Q: An arginine on a target loop, beside strands rich in glycine, marks this site on a DUF306 domain-containing protein from Chitinophaga. The binder is a nanobody, numbered sequentially along its chain rather than by an antibody scheme.

Target: MKRMFVMGCLLAAVSTWTACSHSKSATGATSNATSENPSLLYDKDWRLVSMQGELVDTAGMHRIPAIRFGKSDHRVSGNGGCNGMGGTFTVTGDKLHFSPLISTKMACPNLDVENKYFKLLDQATRFEVSEGRLELFNDSGSILLFANP

Starting binder: DVQLVESGGGSVQAGGSLRLSCAASGKTSSAFMMGWFRQAPGKEREGVAAGFTFVDETYYADSVKGRFTVSLDNAENTVYLQMNSLKPEDTALYYCAAHYFDSSDYDSPKHKDYWGQGTQVTVSS

Computed backbone of the complex, before any changes:
């Protein structure tokens, strides 16, 4: 009988028939090693993934919006797709505070993503970080999600 | 206080090149960000090119990408603008700008912005 398997995948199988049945662990351990190692925040290029739960469309962008936190100089820098921005920051536990951020203020044809991104950055008060994942929060909840590829 | 002195402006035919420079004096610490703005007659001032002094990142207005190159010499507190393939619409007064942060208070940082007096660039057809 044919039955297919679920996506089953897999046989690729021989070694694994249900390889996919083991998608793996969806053990939550992978997604929430957050904050156990706050040092993961520093000196990495964090690329923007979503704003307030909506994926950012980066197709066609010459530069993916991003942020970096300098451990030794306490300087933050990044870009919103067209303009660079930067300032200083402090971290205490999971709390995050930015100086007023300044930007390069270049004229570009489409600044909607950048303007929203910079506005949300200005609201950040807390962060959670784990391997490859950074999330920023304001007082109302999650505002920005980043990946470090 | 900080003084910004621009040089390198002048007149050139379309397709030509100019190189602007701007040295910051009066402070030995580096600026946080340095860059160039321009203002054509009857128009608002607009950003042209800028960079941070602590990372190798530079930013350009779309109208100048591929033609202009900004570079920073942190040891001399100097920013340059190489302008190639100049067009009549590049005619403007070009201002150097530098942004400093007060490094003594990370929780309530203050910043100061400094501007040069401008150098004229005129591109004739």

How do the two meet?

A: Every structure and outcome here is a computed prediction, with no experimental check. The binder's CDR2 meets that arginine, target R63, and the stretch around target G84, while CDR1 and CDR3 gather around target I102. Each candidate is made from the best design so far, the incumbent, and compared with it.

Q: The first candidate is D107W in CDR3, where the aspartate grazes target T90 and H97. What happens to binding?

A: It is predicted to go down. The tryptophan finds no steady partner. Binder F52 gains contact with target S77, but binder E57 loses its salt bridge to target R63, which may be the cost.

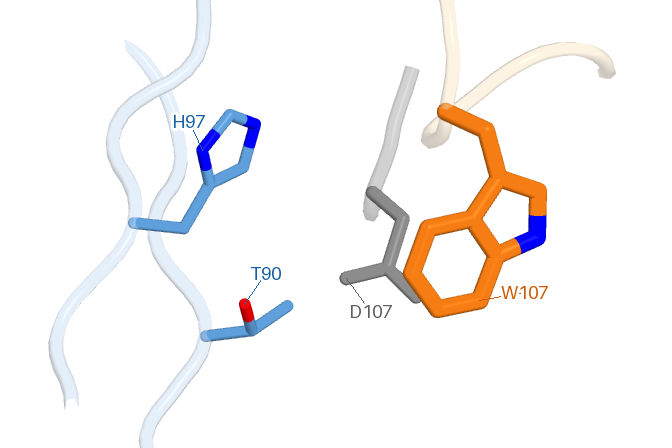
D107W beside target T90 and H97, with the old side chain gray, the new one orange and target residues blue. Throughout, dashed lines are the polar contacts of just the one model drawn; a bond that most other predictions lack is treated as absent in the text.

Q: In CDR2, F54 rests against target R75 and S77, while Y59 hydrogen-bonds to target R63 and lies against N83, G84 and T104. How does F54Q with Y59Q affect affinity?

A: Predicted affinity decreases sharply, and the binder has no reliable placement. Glutamine can hydrogen-bond but probably cannot replace a broad aromatic face. Neither change can be blamed alone.

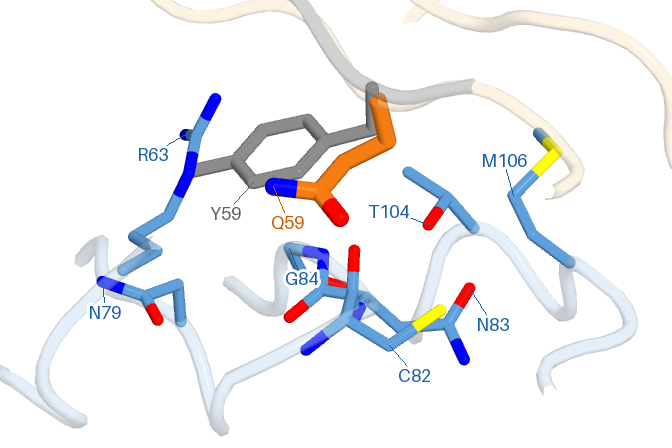
Y59Q laid onto the earlier pose, near target R63, N83, G84 and T104.

Q: M33 in CDR1 touches target I102 and T104. Would one anticipate M33I binding less well than the incumbent?

A: No, better binding is expected, and M33I is carried forward. Isoleucine keeps only the contact with target I102, so contacts do not explain the gain. A compact, less flexible side chain may fit that hydrophobic neighbour better.

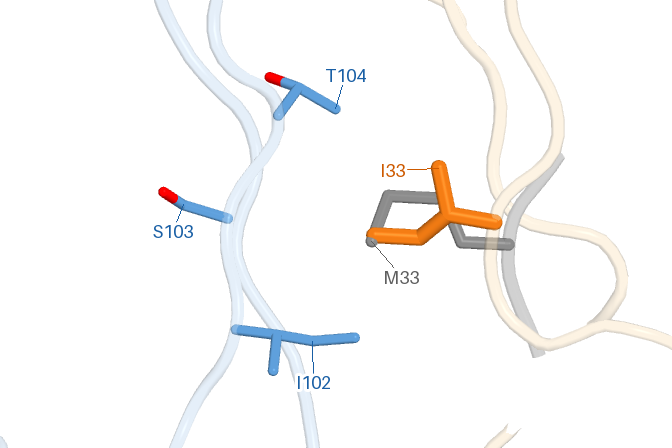
M33I with target I102, S103 and T104.

Q: P109 in CDR3 now just brushes target S99. Would P109Q leave binding any different?

A: Essentially no different, as modelled, so proline stays. The glutamine leans on target P100, perhaps trading one peripheral contact for another.

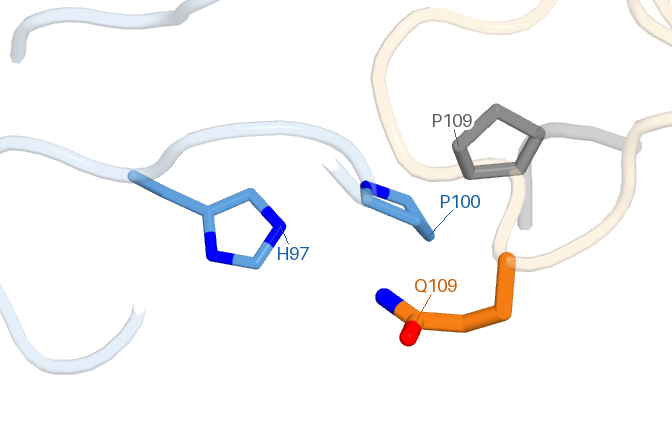
P109Q near target H97 and P100, with the old binder laid onto the new pose.

Q: F32 in CDR1 covers target R75, G86, G87 and I102. Where does F32H stand relative to the incumbent?

A: Far behind in predicted binding. Histidine only skims target R75 and I102, although binder I33 gains contact with target S103. Glycines leave the strand's backbone exposed, and a smaller, more polar ring probably covers it poorly.

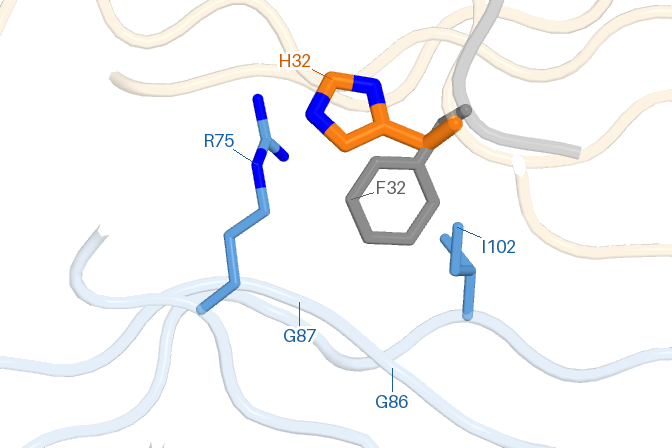
F32H with target R75, G86, G87 and I102.

Q: Next come I33L, Y59I, S103D and Y106I together. Binder I33 touches target I102, and binder Y59 now also reaches target N79 and hydrogen-bonds to the G78 backbone. In CDR3, S103 has no steady partner and Y106 grazes target H74. What happens to binding?

A: It is predicted to fall steeply, with no dependable bound arrangement. Losing the ring and hydroxyl of Y59 is a plausible cause, but the changes are not separated here.

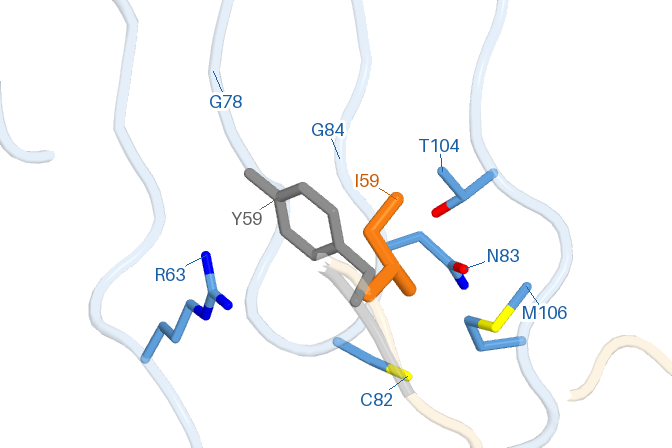
Y59I laid onto the earlier pose, near target R63, G78, N83 and T104.

Q: Binder F101 in CDR3 sits against target T88 and S99, and binder Y59 against target R63 and its surroundings. What is the effect of Y59K with F101Y on affinity?

A: Computed affinity decreases greatly, and the docking is too uncertain to read. Lysine would put a positive charge beside target R63, though the added hydroxyl at binder position 101 could also contribute.

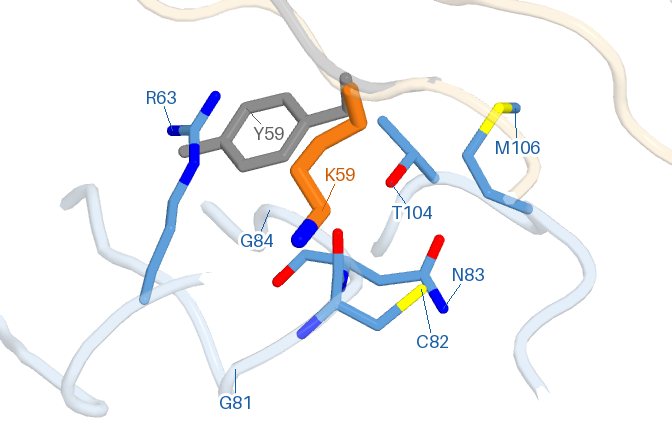
Y59K laid onto the earlier pose, near target R63, N83, G84 and T104.

Q: Consider I33V, A50V, Y59V and Y106F. Binder A50 in CDR2 shares target T104 with Y59, while binder I33 meets target I102 and binder Y106 brushes target H74. Would one anticipate weaker binding?

A: Yes, much weaker binding is predicted, and no convincing complex emerges. Valine may be too short at position 59 and too bulky at 50, but neither idea is isolated.

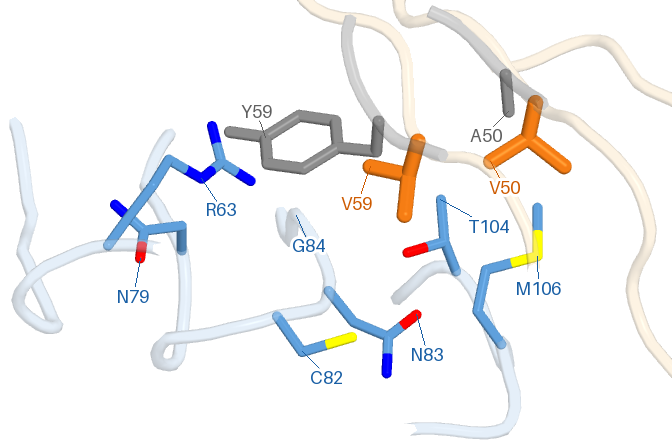
Y59V and A50V with target R63, N83, G84 and T104.

Q: Another candidate combines I33V, F52D, Y59F and F101L. Binder F52 in CDR2 lies over target G84 and M85, and the others touch target I102, R63 and T88, respectively, among their partners. Would it bind any differently?

A: Yes, far more weakly by prediction, without a trustworthy placement. F52D puts a charge where a ring lay, and Y59F removes a hydrogen-bonding group. With the changes bundled, this does not show whether phenylalanine alone could serve at 59.

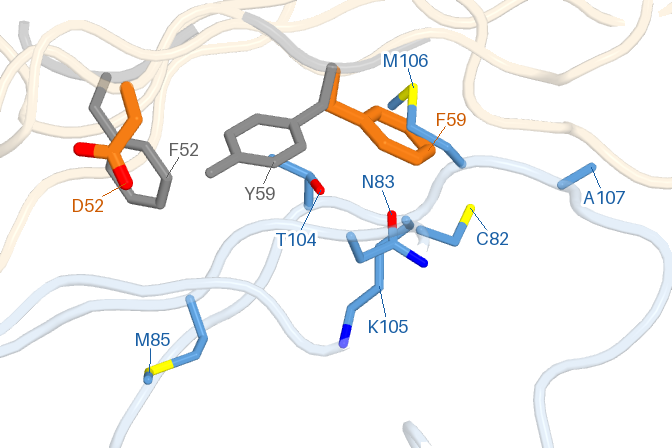
Y59F and F52D laid onto the earlier pose, near target N83, M85 and T104.

Q: Within CDR2, F54 touches target R75 and S77, V55 grazes target S77, T58 makes a backbone hydrogen bond to target R63, and Y59 bonds to target R63 and G78. Where does the combination F54Y, V55A, T58V and Y59T stand?

A: Far behind the incumbent in modelled binding. Binder Y54 hydrogen-bonds to the backbone of target V76 and G87, and binder T59 to target T104 and the G84 backbone. However, positions 58 and 59 both lose their bonds to target R63, and the new bonds apparently do not compensate.

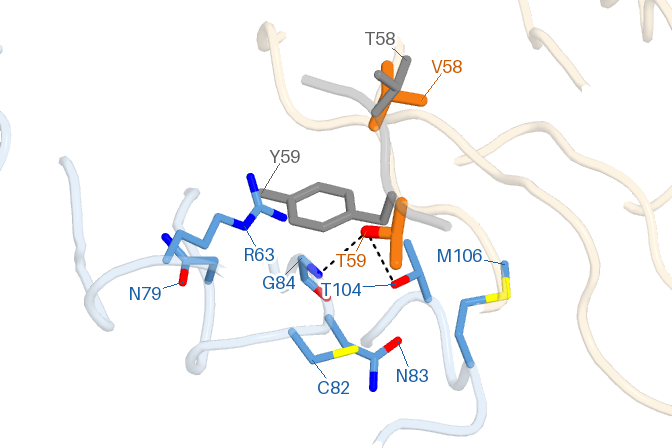
Y59T and T58V with target R63, G84, T104 and M106.

Q: What happens to binding with Y59T alone, replacing the tyrosine that spans target R63, G78, N79, N83, G84 and T104?

A: It is predicted to drop a long way, and the binder cannot be placed with confidence. This isolates position 59. Threonine keeps a hydroxyl but probably lacks the reach and flat surface to bridge those target segments.

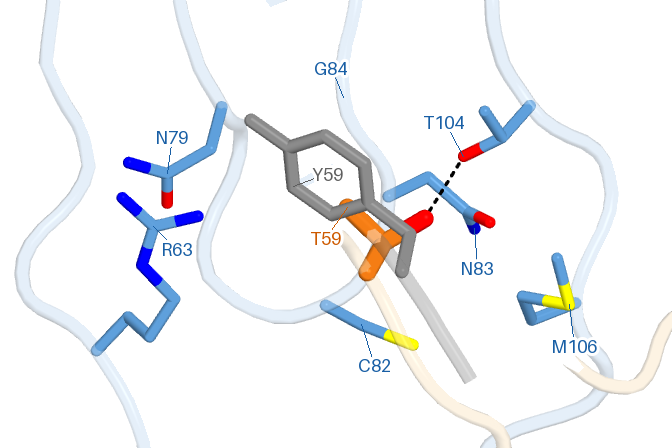
Y59T with target R63, N79, N83, G84 and T104.

Q: Binder I33 sits against target I102. How does I33F affect affinity?

A: Predicted affinity decreases sharply. Phenylalanine still touches target I102, and binder P109 settles against target S99, so the contacts do not explain the loss. Since isoleucine also beats methionine, shape seems to matter more here than hydrophobic bulk.

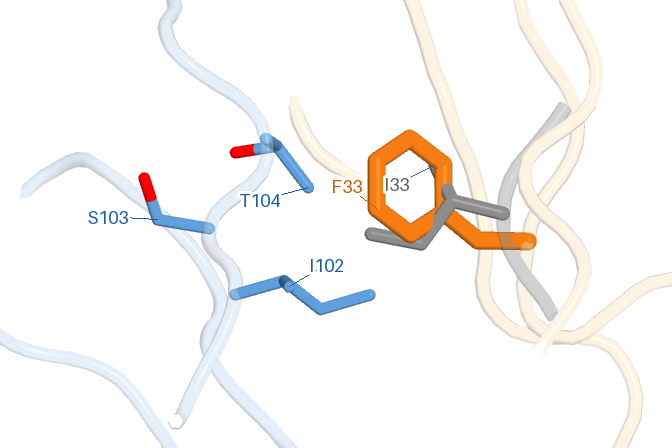
I33F with target I102, S103 and T104.

Q: F32P removes the binder's aromatic ring from target R75, G86, G87 and I102. Would one anticipate poorer binding?

A: Yes, weaker binding is expected. Proline only brushes target R75, and binder H99 loses contact with target I102. As with histidine, lost coverage of the strand is a likely reason, though the contacts leave unclear why proline costs less.

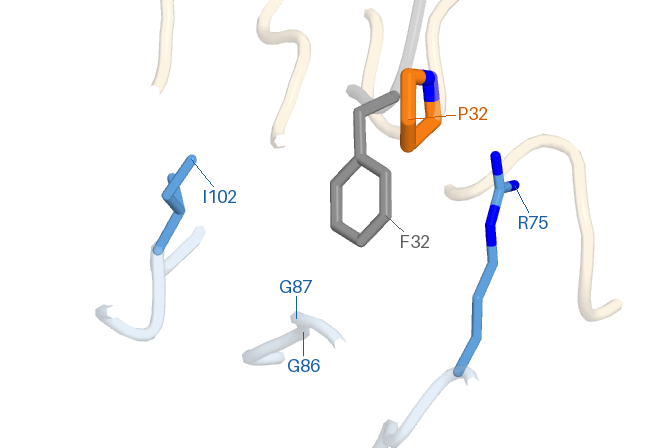
F32P with target R75, G86, G87 and I102.

Q: Now take Y100G, S103E, Y106R and D113Y in CDR3. Binder Y106 grazes target H74, and the rest have no steady partner. Would binding be any different?

A: Yes, it is predicted to be stronger, and all four changes join the incumbent. Binder G100 lightly touches target I102, and binder Y113 skims target S103 and K105, while E103 and R106 make no steady contact. Binder F32 trades target G86 for T88, binder F101 trades target T88 for P100, and binder I33 gains target S103. The benefit may come from the loops resettling, with no single change earning the credit.

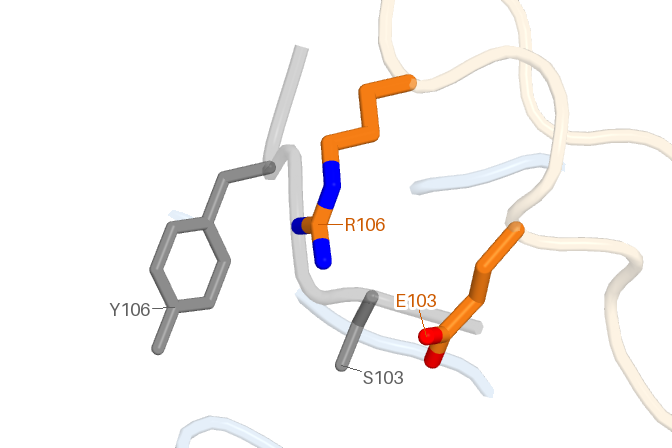
Y106R and S103E, with the old binder laid onto the new pose and no target residue close enough to draw.

Q: In this incumbent's CDR3, H111 lies against target P100 and I102 and hydrogen-bonds to the target L101 backbone. Binder K112 has no lasting contact. Where does H111E with K112T stand?

A: Ahead in predicted binding, so both changes are kept. Binder E111 retains only target I102, T112 stays unengaged, and binder E103 gains target T88. These contacts do not readily explain the gain. A more negative loop might suit a site bearing target R75 and K105.

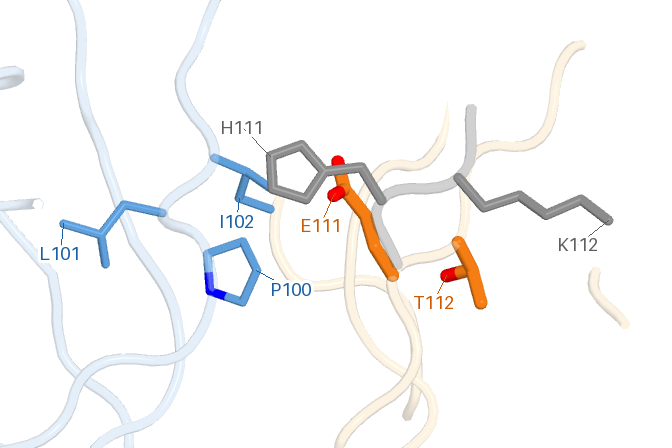
H111E and K112T with target P100, L101 and I102.

Q: Which design is best overall?

A: The one carrying M33I, Y100G, S103E, Y106R, H111E, K112T and D113Y. It is predicted to bind far better than the start, with a confidently modelled interface. In that complex, binder E103 forms a salt bridge with target R75, and binder R106 hydrogen-bonds to target H74.

Final binder: DVQLVESGGGSVQAGGSLRLSCAASGKTSSAFIMGWFRQAPGKEREGVAAGFTFVDETYYADSVKGRFTVSLDNAENTVYLQMNSLKPEDTALYYCAAHGFDESDRDSPKETYYWGQGTQVTVSS

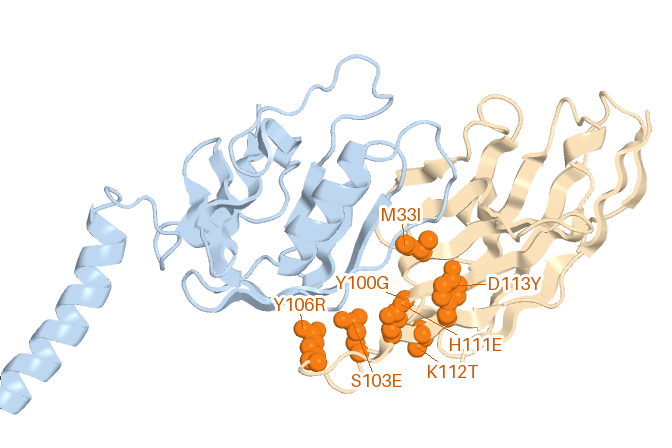
The whole final complex, with the target pale blue, the binder pale orange and side chains that differ from the start as orange spheres.

Q: What does this target want from a binder?

A: The predictions favor aromatic rings over its glycine-rich strands. The clearest cases are binder F32, by target R75 and G87, and binder Y59, between target R63, G84 and T104. Binder F52 and F54 look similar in role, but are changed only in combinations. At binder position 33, isoleucine is favored against target I102 over methionine or phenylalanine.

The favored design also keeps binder E57 and T58 bonded to target R63, and offers an acidic side chain to target R75. CDR3 has the most apparent room for change, though its gains come in groups. The predictions argue against smaller or more polar replacements at binder positions 32 and 59, against tryptophan at 107, and against assuming that new hydrogen bonds will repay lost aromatic packing.